The target was small nuclear ribonucleoprotein Sm D2, a eukaryotic protein of the Sm ring in spliceosomal particles. Its site lay mainly on β-strands, where hydrophobic side chains sit among lysines, and extended to the C-terminal tail.

Target sequence: MKSEVTIEENRDNPEDGPLGLLSECVKDNAQVLINCRNNRKILGRVKAFDRHCNLLLTGVREIWVEVVKDKKKKKKINKDRYISILFLRGDSVILILRNPK

The binder was a nanobody of 125 residues, with the starting sequence: QVQLVESGGGSVQAGGSLRLSCAASGQVLLFDVMGWFRQAPGKEREGVAALETRGGRTYYADSVKGRFTVSLDNAKNTVYLQMNSLKPEDTALYYCAAIIFFLDGRFEPDNVDYWGQGTQVTVSA

Numbering is sequential along each chain, not by an antibody scheme, and every substitution was in the binder. All structures and binding effects described here were inferred by computation, and none was observed experimentally.

Initially, CDR1 lay against target Leu33, Lys41 and Ile63, CDR2 touched target Leu97, and CDR3 reached target Val65, Lys76 and Asn78. Each mutant was made from the best design so far and compared with it.

The first mutant combined Leu30 to Ile in CDR1 with Asn111 to Asp in CDR3, and the modelled interface improved. Ile30 still packed against target Ile63, though without leucine's backbone hydrogen bond to target Lys41. Asp111 formed a backbone hydrogen bond to target Lys76, which asparagine had only grazed, and binder Asp113 gained a salt bridge to that lysine. Extra negative charge may have suited this basic stretch. Both substitutions were kept.

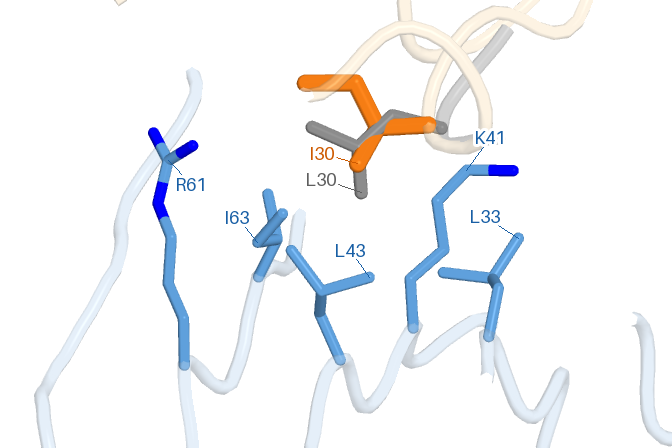
Leu30 to Ile near target Lys41 and Ile63, with the old side chain gray, the new one orange and target residues blue. Only one of the repeated predictions is pictured each time, with dashes for its possible hydrogen bonds; a bond that most other predictions lack is treated as absent in the text.

Ile99 to Met with Phe101 to Val, both in CDR3, was predicted to impair binding severely. Position 99 hardly touched the target in either form. Phe101 had covered target Asn39, Lys41, Ile63, Trp64 and Val65, whereas valine reached only Val65, while keeping the backbone hydrogen bond to target Lys76. Binder Leu103 also lost target Val65. Valine was probably too small for this patch.

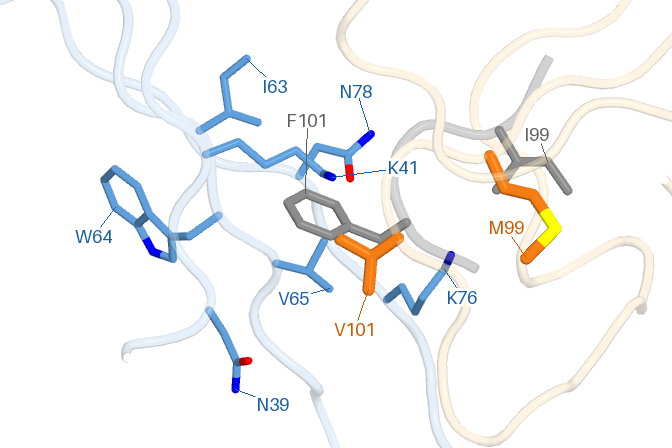
Phe101 to Val and Ile99 to Met, with target Lys41, Ile63, Trp64, Val65 and Lys76.

The pairing of Phe101 to Trp and Asp113 to Glu in CDR3 underperformed badly in silico. Tryptophan added target Arg40 but lost target Ile63. Glu113 preserved the bonds to target Lys76 and Asn78, while binder Asp111 lost its hydrogen bond to Lys76. The larger side chains may have fitted less well, although these modest changes did not fully explain the decline.

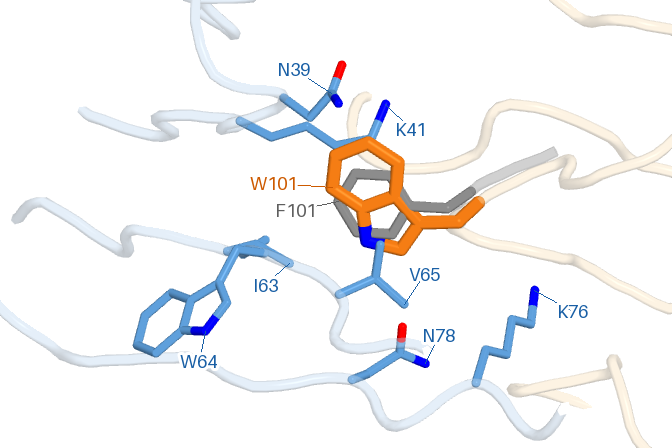
Phe101 to Trp among target Asn39, Lys41, Ile63, Trp64 and Val65.

For Leu29 to Phe and Asp32 to Tyr in CDR1, together with Asp113 to Ser, the predicted effect was strongly negative. The mutant could not be placed reliably on the target, so its contacts were unknown. Leu29 had packed against target Leu33, Arg98 and Asn99, and the two aspartates had formed salt bridges to target Lys41 and Lys76. Removing both charges was a plausible cause.

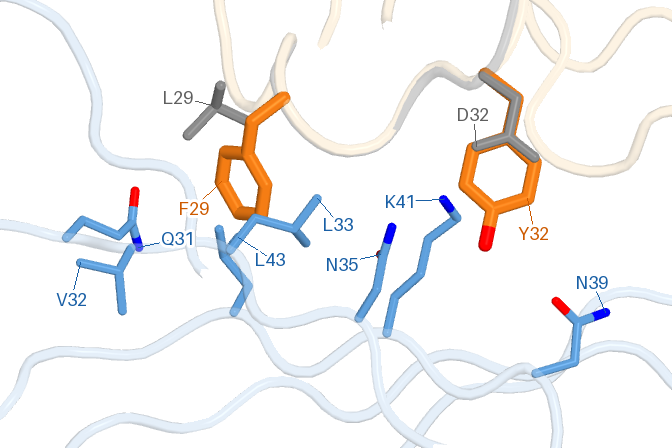
Leu29 to Phe and Asp32 to Tyr near target Leu33 and Lys41, with the mutant superimposed on the earlier pose.

With Leu29 to Tyr and Ile30 to Met, the modelled interface deteriorated. Tyrosine kept target Leu33 and Asn99 and exchanged target Arg98 for Leu43. Methionine only brushed its neighbors, including target Ile63, against which isoleucine had packed. A compact, branched side chain may have sat there better than a flexible one.

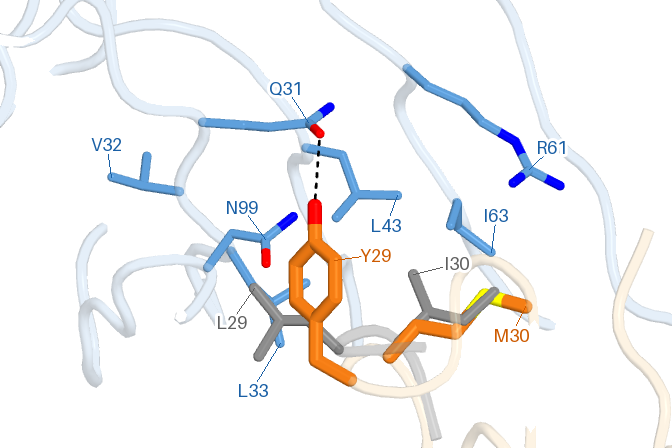
Leu29 to Tyr and Ile30 to Met beside target Leu33, Leu43, Ile63 and Asn99.

Arg54 to Ile in CDR2, made alongside Phe101 to Leu, had a large negative predicted effect. Ile54 added target Leu97 to the existing contact with target Leu95, but Leu101 failed to reach target Asn39 and Ile63. In CDR1, Gln27 lost target Leu43 and Arg61, and Leu29 lost target Leu33. These losses apparently outweighed the added hydrophobic contact.

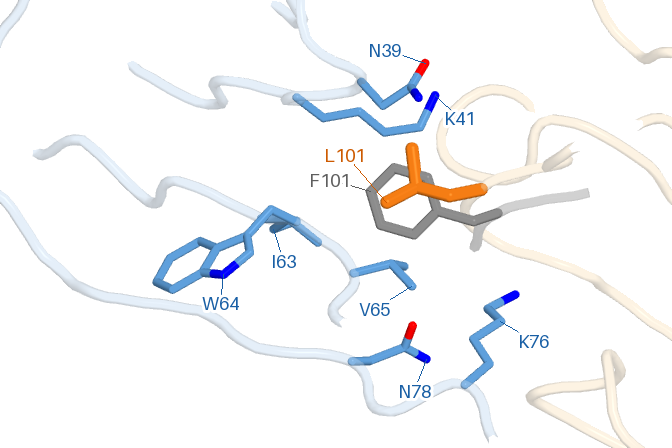
Phe101 to Leu, with target Asn39, Lys41, Ile63, Trp64 and Val65.

A mutant carrying Leu29 to Asp and Arg54 to Tyr outperformed the best design so far in silico. Position 29 moved from target Leu33, Arg98 and Asn99 to Leu97, Pro100 and Lys101, hydrogen bonding to the backbone of that terminal lysine. Binder Val28 gained a backbone hydrogen bond to the same residue. Tyr54 covered target Leu95 and Leu97, and removed a positive charge facing a basic surface.

Some contacts were lost, including binder Ile30 with target Ile63 and the salt bridge from binder Asp113 to target Lys76, but the new hold on the tail seemed to compensate. Both substitutions were carried forward.

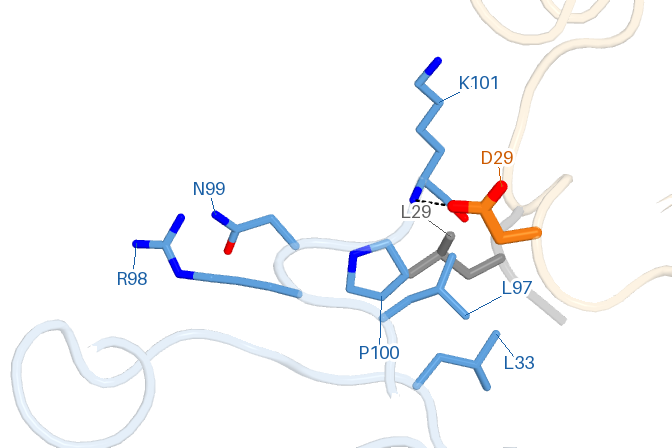
Leu29 to Asp beside target Leu97, Pro100 and Lys101.

Three CDR3 substitutions, Phe101 to Ile, Arg106 to Phe and Glu108 to Asp, were together predicted to improve binding. Isoleucine kept the ring's contacts apart from a recently gained one with target Arg40. Unlike valine, tryptophan and leucine, it retained target Ile63.

Neither Arg106 nor Glu108 had engaged the target consistently. Phe106 now packed against target Val67, Lys74, Lys75 and Lys76, whose long carbon chains can support an aromatic ring, and Asp108 formed a salt bridge with target Lys73. The wider footprint probably helped, though individual contributions could not be separated. All three were retained, in a design where binder Ile30 again contacted target Lys41 and Ile63.

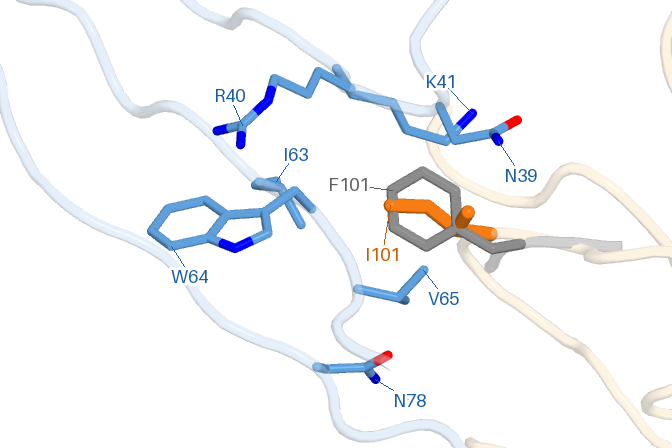
Phe101 to Ile among target Asn39, Lys41, Ile63, Trp64 and Val65.

The modelled interface deteriorated sharply with Ile30 to His, Tyr54 to Asn and Phe106 to Gly. No dependable pose emerged. The replaced residues had packed on target Ile63, the Leu95 and Leu97 pair, and the Val67 region, respectively, so hydrophobic contact was probably weakened in all three loops at once.

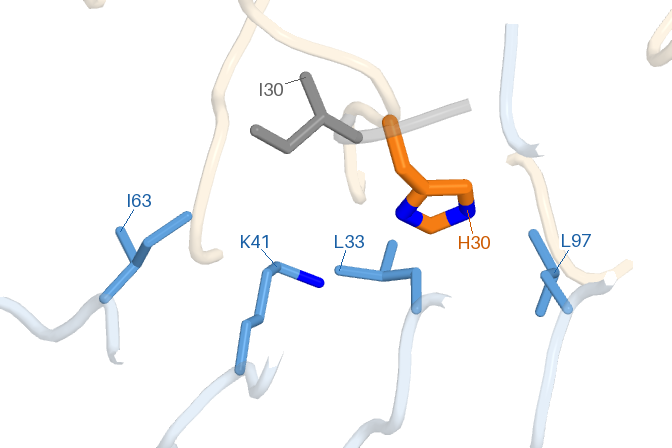
Ile30 to His near target Leu33, Lys41, Ile63 and Leu97.

Asp29 to Asn combined with Asp108 to Ile was predicted to impair binding greatly. Asparagine hydrogen bonded to target Asn99 in place of aspartate's contacts with Leu97, Pro100 and Lys101. Ile108 could not form the salt bridge to target Lys73, and binder Phe106 lost target Val67 and Lys75. Since asparagine resembles aspartate in shape, charge may have mattered at position 29.

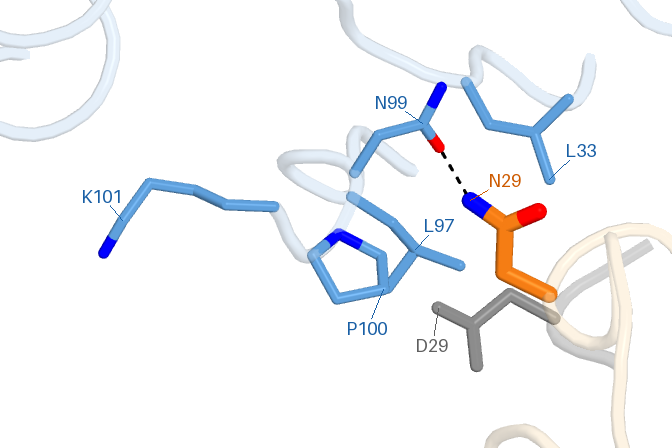
Asp29 to Asn, with target Leu97, Asn99, Pro100 and Lys101.

Next came Asp29 to Val and Tyr54 to Phe, which underperformed by a wide margin in silico. Phenylalanine preserved the packing on target Leu95 and Leu97. Valine, which has no polar side-chain group, touched only target Pro100, and binder Ile30 lost its hydrogen bond to target Lys41. The contacts thus pointed to position 29 as the likelier cause.

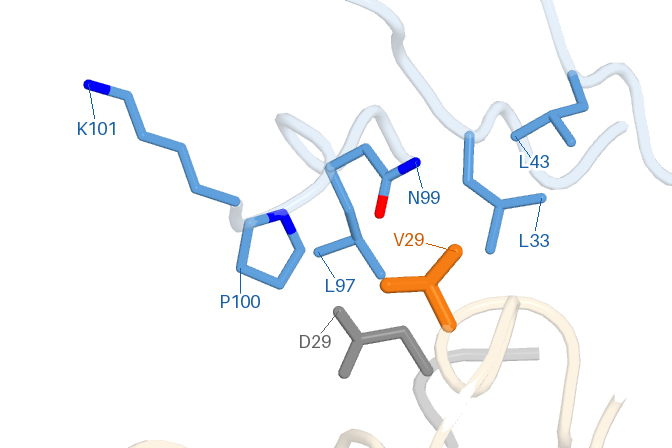
Asp29 to Val near target Leu97, Pro100 and Lys101.

When Gly26 to Ala in CDR1 accompanied Asp29 to Tyr, the predicted effect was markedly negative. Position 26 lost only a marginal contact with target Lys101. Tyrosine packed against target Leu33, Leu97, Asn99 and Pro100, but both it and binder Gln27 lost Lys101, and the hydrogen bond from binder Ile30 disappeared. Broader packing did not appear to replace the polar contacts.

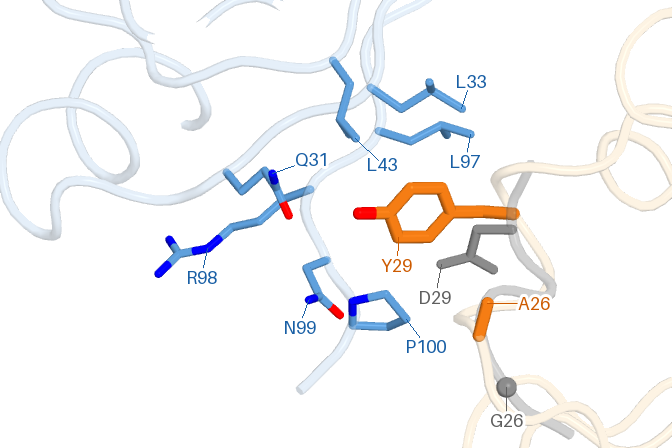
Asp29 to Tyr and Gly26 to Ala, with target Leu33, Leu97, Asn99 and Pro100.

Asp29 to Leu, a reversion, together with Asp32 to Asn, made the modelled interface deteriorate substantially. Leu29 returned to target Leu33 and Asn99, and binder Gln27 left target Lys101 for Leu43 and Arg61. Neutral Asn32 scarcely touched target Lys41, with which aspartate had formed a salt bridge, and binder Ile30 lost its bond to that lysine. CDR1 had apparently given up both polar anchors.

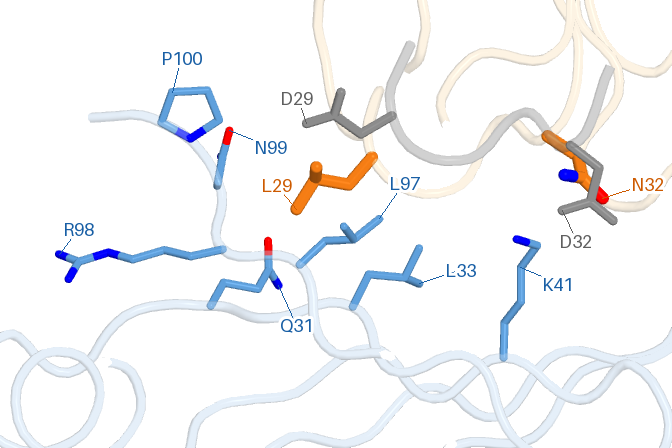
Asp29 to Leu and Asp32 to Asn near target Leu33, Lys41 and Asn99.

The mutant with Asp32 to Glu, Phe106 to Leu and Asp113 to Asn greatly underperformed in silico. Its position on the target was too uncertain for contacts to be read. Although conservative, the substitutions altered the partners of target Lys41, the Val67 region and Asn78 simultaneously, and none could be singled out.

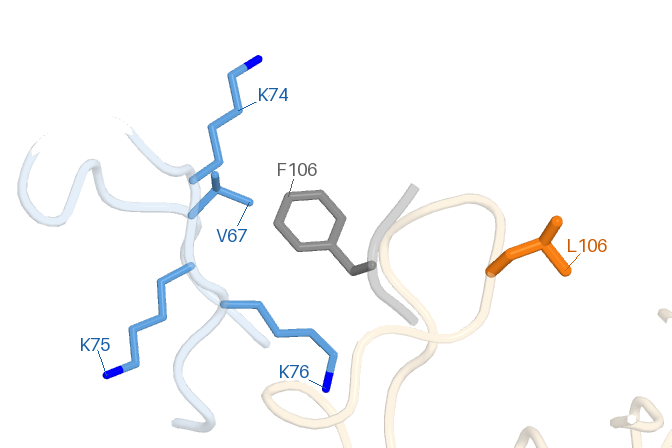
Phe106 to Leu beside target Val67, Lys74, Lys75 and Lys76, with the mutant superimposed on the earlier pose.

A strongly negative effect was predicted for Asp29 to Arg with Ile100 to Met in CDR3. Methionine packed on target Lys41 as isoleucine had. Arginine merely grazed target Leu97, and binder Gln27 also lost target Lys101. A long, positive side chain was probably ill suited to a tail ending in lysine.

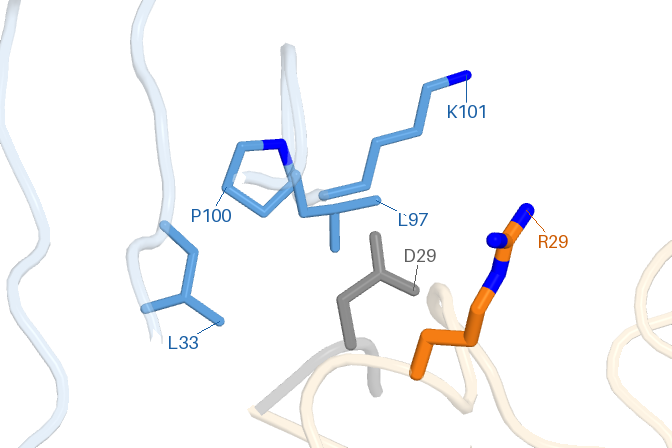
Asp29 to Arg, with target Leu33, Leu97, Pro100 and Lys101.

Asp32 to Glu paired with Tyr54 to Trp was predicted to impair binding considerably. The binder shifted, although Glu32 maintained the salt bridge to target Lys41. Tryptophan left target Leu95 and spread over a surface including Leu33, Leu43 and Leu97, while binder Asp29 lost target Leu97 and Pro100. The bulkier ring may have displaced CDR1, despite making more contacts itself.

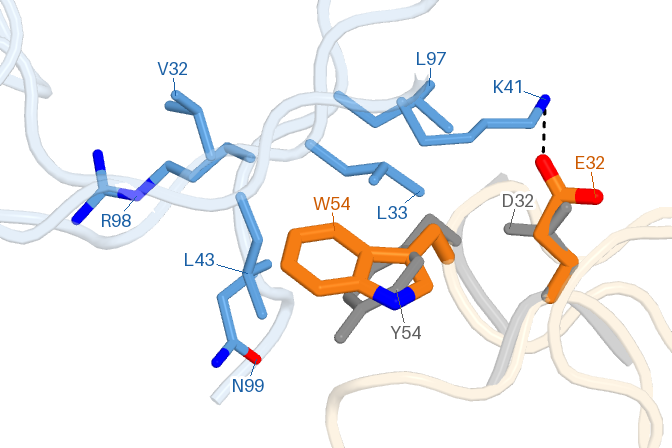
Tyr54 to Trp and Asp32 to Glu near target Leu33, Lys41 and Leu97, with the earlier binder superimposed on the new pose.

With Phe106 to Lys and Asp111 to Asn, the predicted effect was negative. Asn111 kept aspartate's packing and backbone hydrogen bond with target Lys76. Lys106 made no lasting contact where the ring had packed, and binder Asp108 lost its salt bridge to target Lys73. Repulsion from the target's run of lysines was a likely explanation.

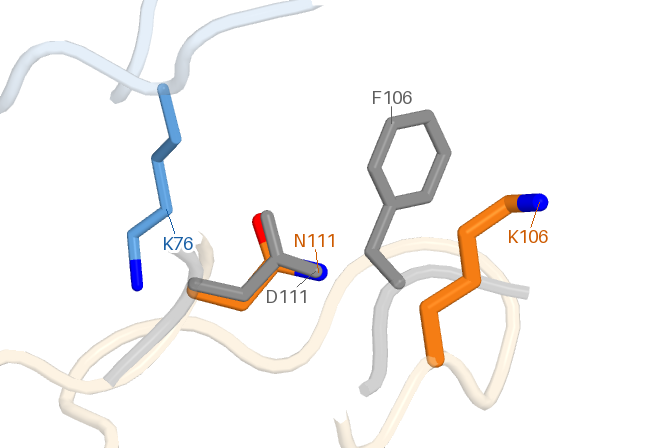
Phe106 to Lys and Asp111 to Asn near target Lys76, with the earlier binder superimposed on the new pose.

The best design overall carried Leu29 to Asp, Leu30 to Ile, Arg54 to Tyr, Phe101 to Ile, Arg106 to Phe, Glu108 to Asp and Asn111 to Asp. It far outperformed the starting nanobody in silico, and its interface was modelled with confidence.

Final sequence: QVQLVESGGGSVQAGGSLRLSCAASGQVDIFDVMGWFRQAPGKEREGVAALETYGGRTYYADSVKGRFTVSLDNAKNTVYLQMNSLKPEDTALYYCAAIIIFLDGFFDPDDVDYWGQGTQVTVSA

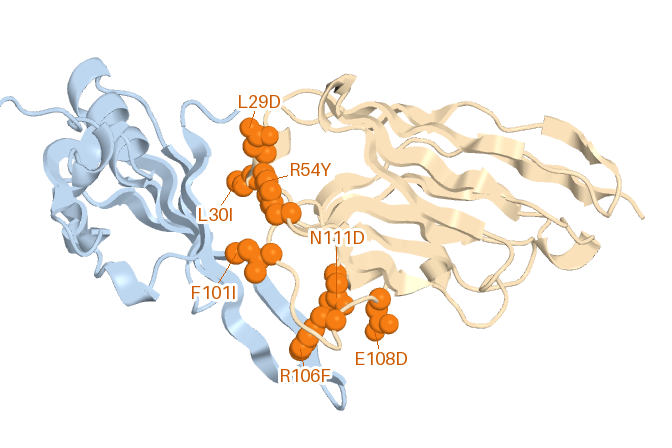
The final complex, with the target pale blue, the binder pale orange and side chains that differ from the start as orange spheres.

Overall, the predictions favored closely fitted hydrophobic side chains flanked by aspartates, although no substitution was tested alone. The binder's hydrophobic contacts came chiefly from Ile30 on target Ile63, Tyr54 on target Leu95 and Leu97, Ile101 on the patch from target Ile63 to Val65, and Phe106 on target Val67 and the nearby lysines. Its favored polar contacts joined Asp29 to the backbone of target Lys101, Asp32 to Lys41, Asp108 to Lys73, the backbone of Asp111 to Lys76, and Asp113 to Asn78.

The predictions disfavored every replacement tried for binder Asp29, removal of the charge at position 32, and positive residues at 29 or 106. They also argued against tryptophan at 54 and against side chains at 101 that missed target Ile63.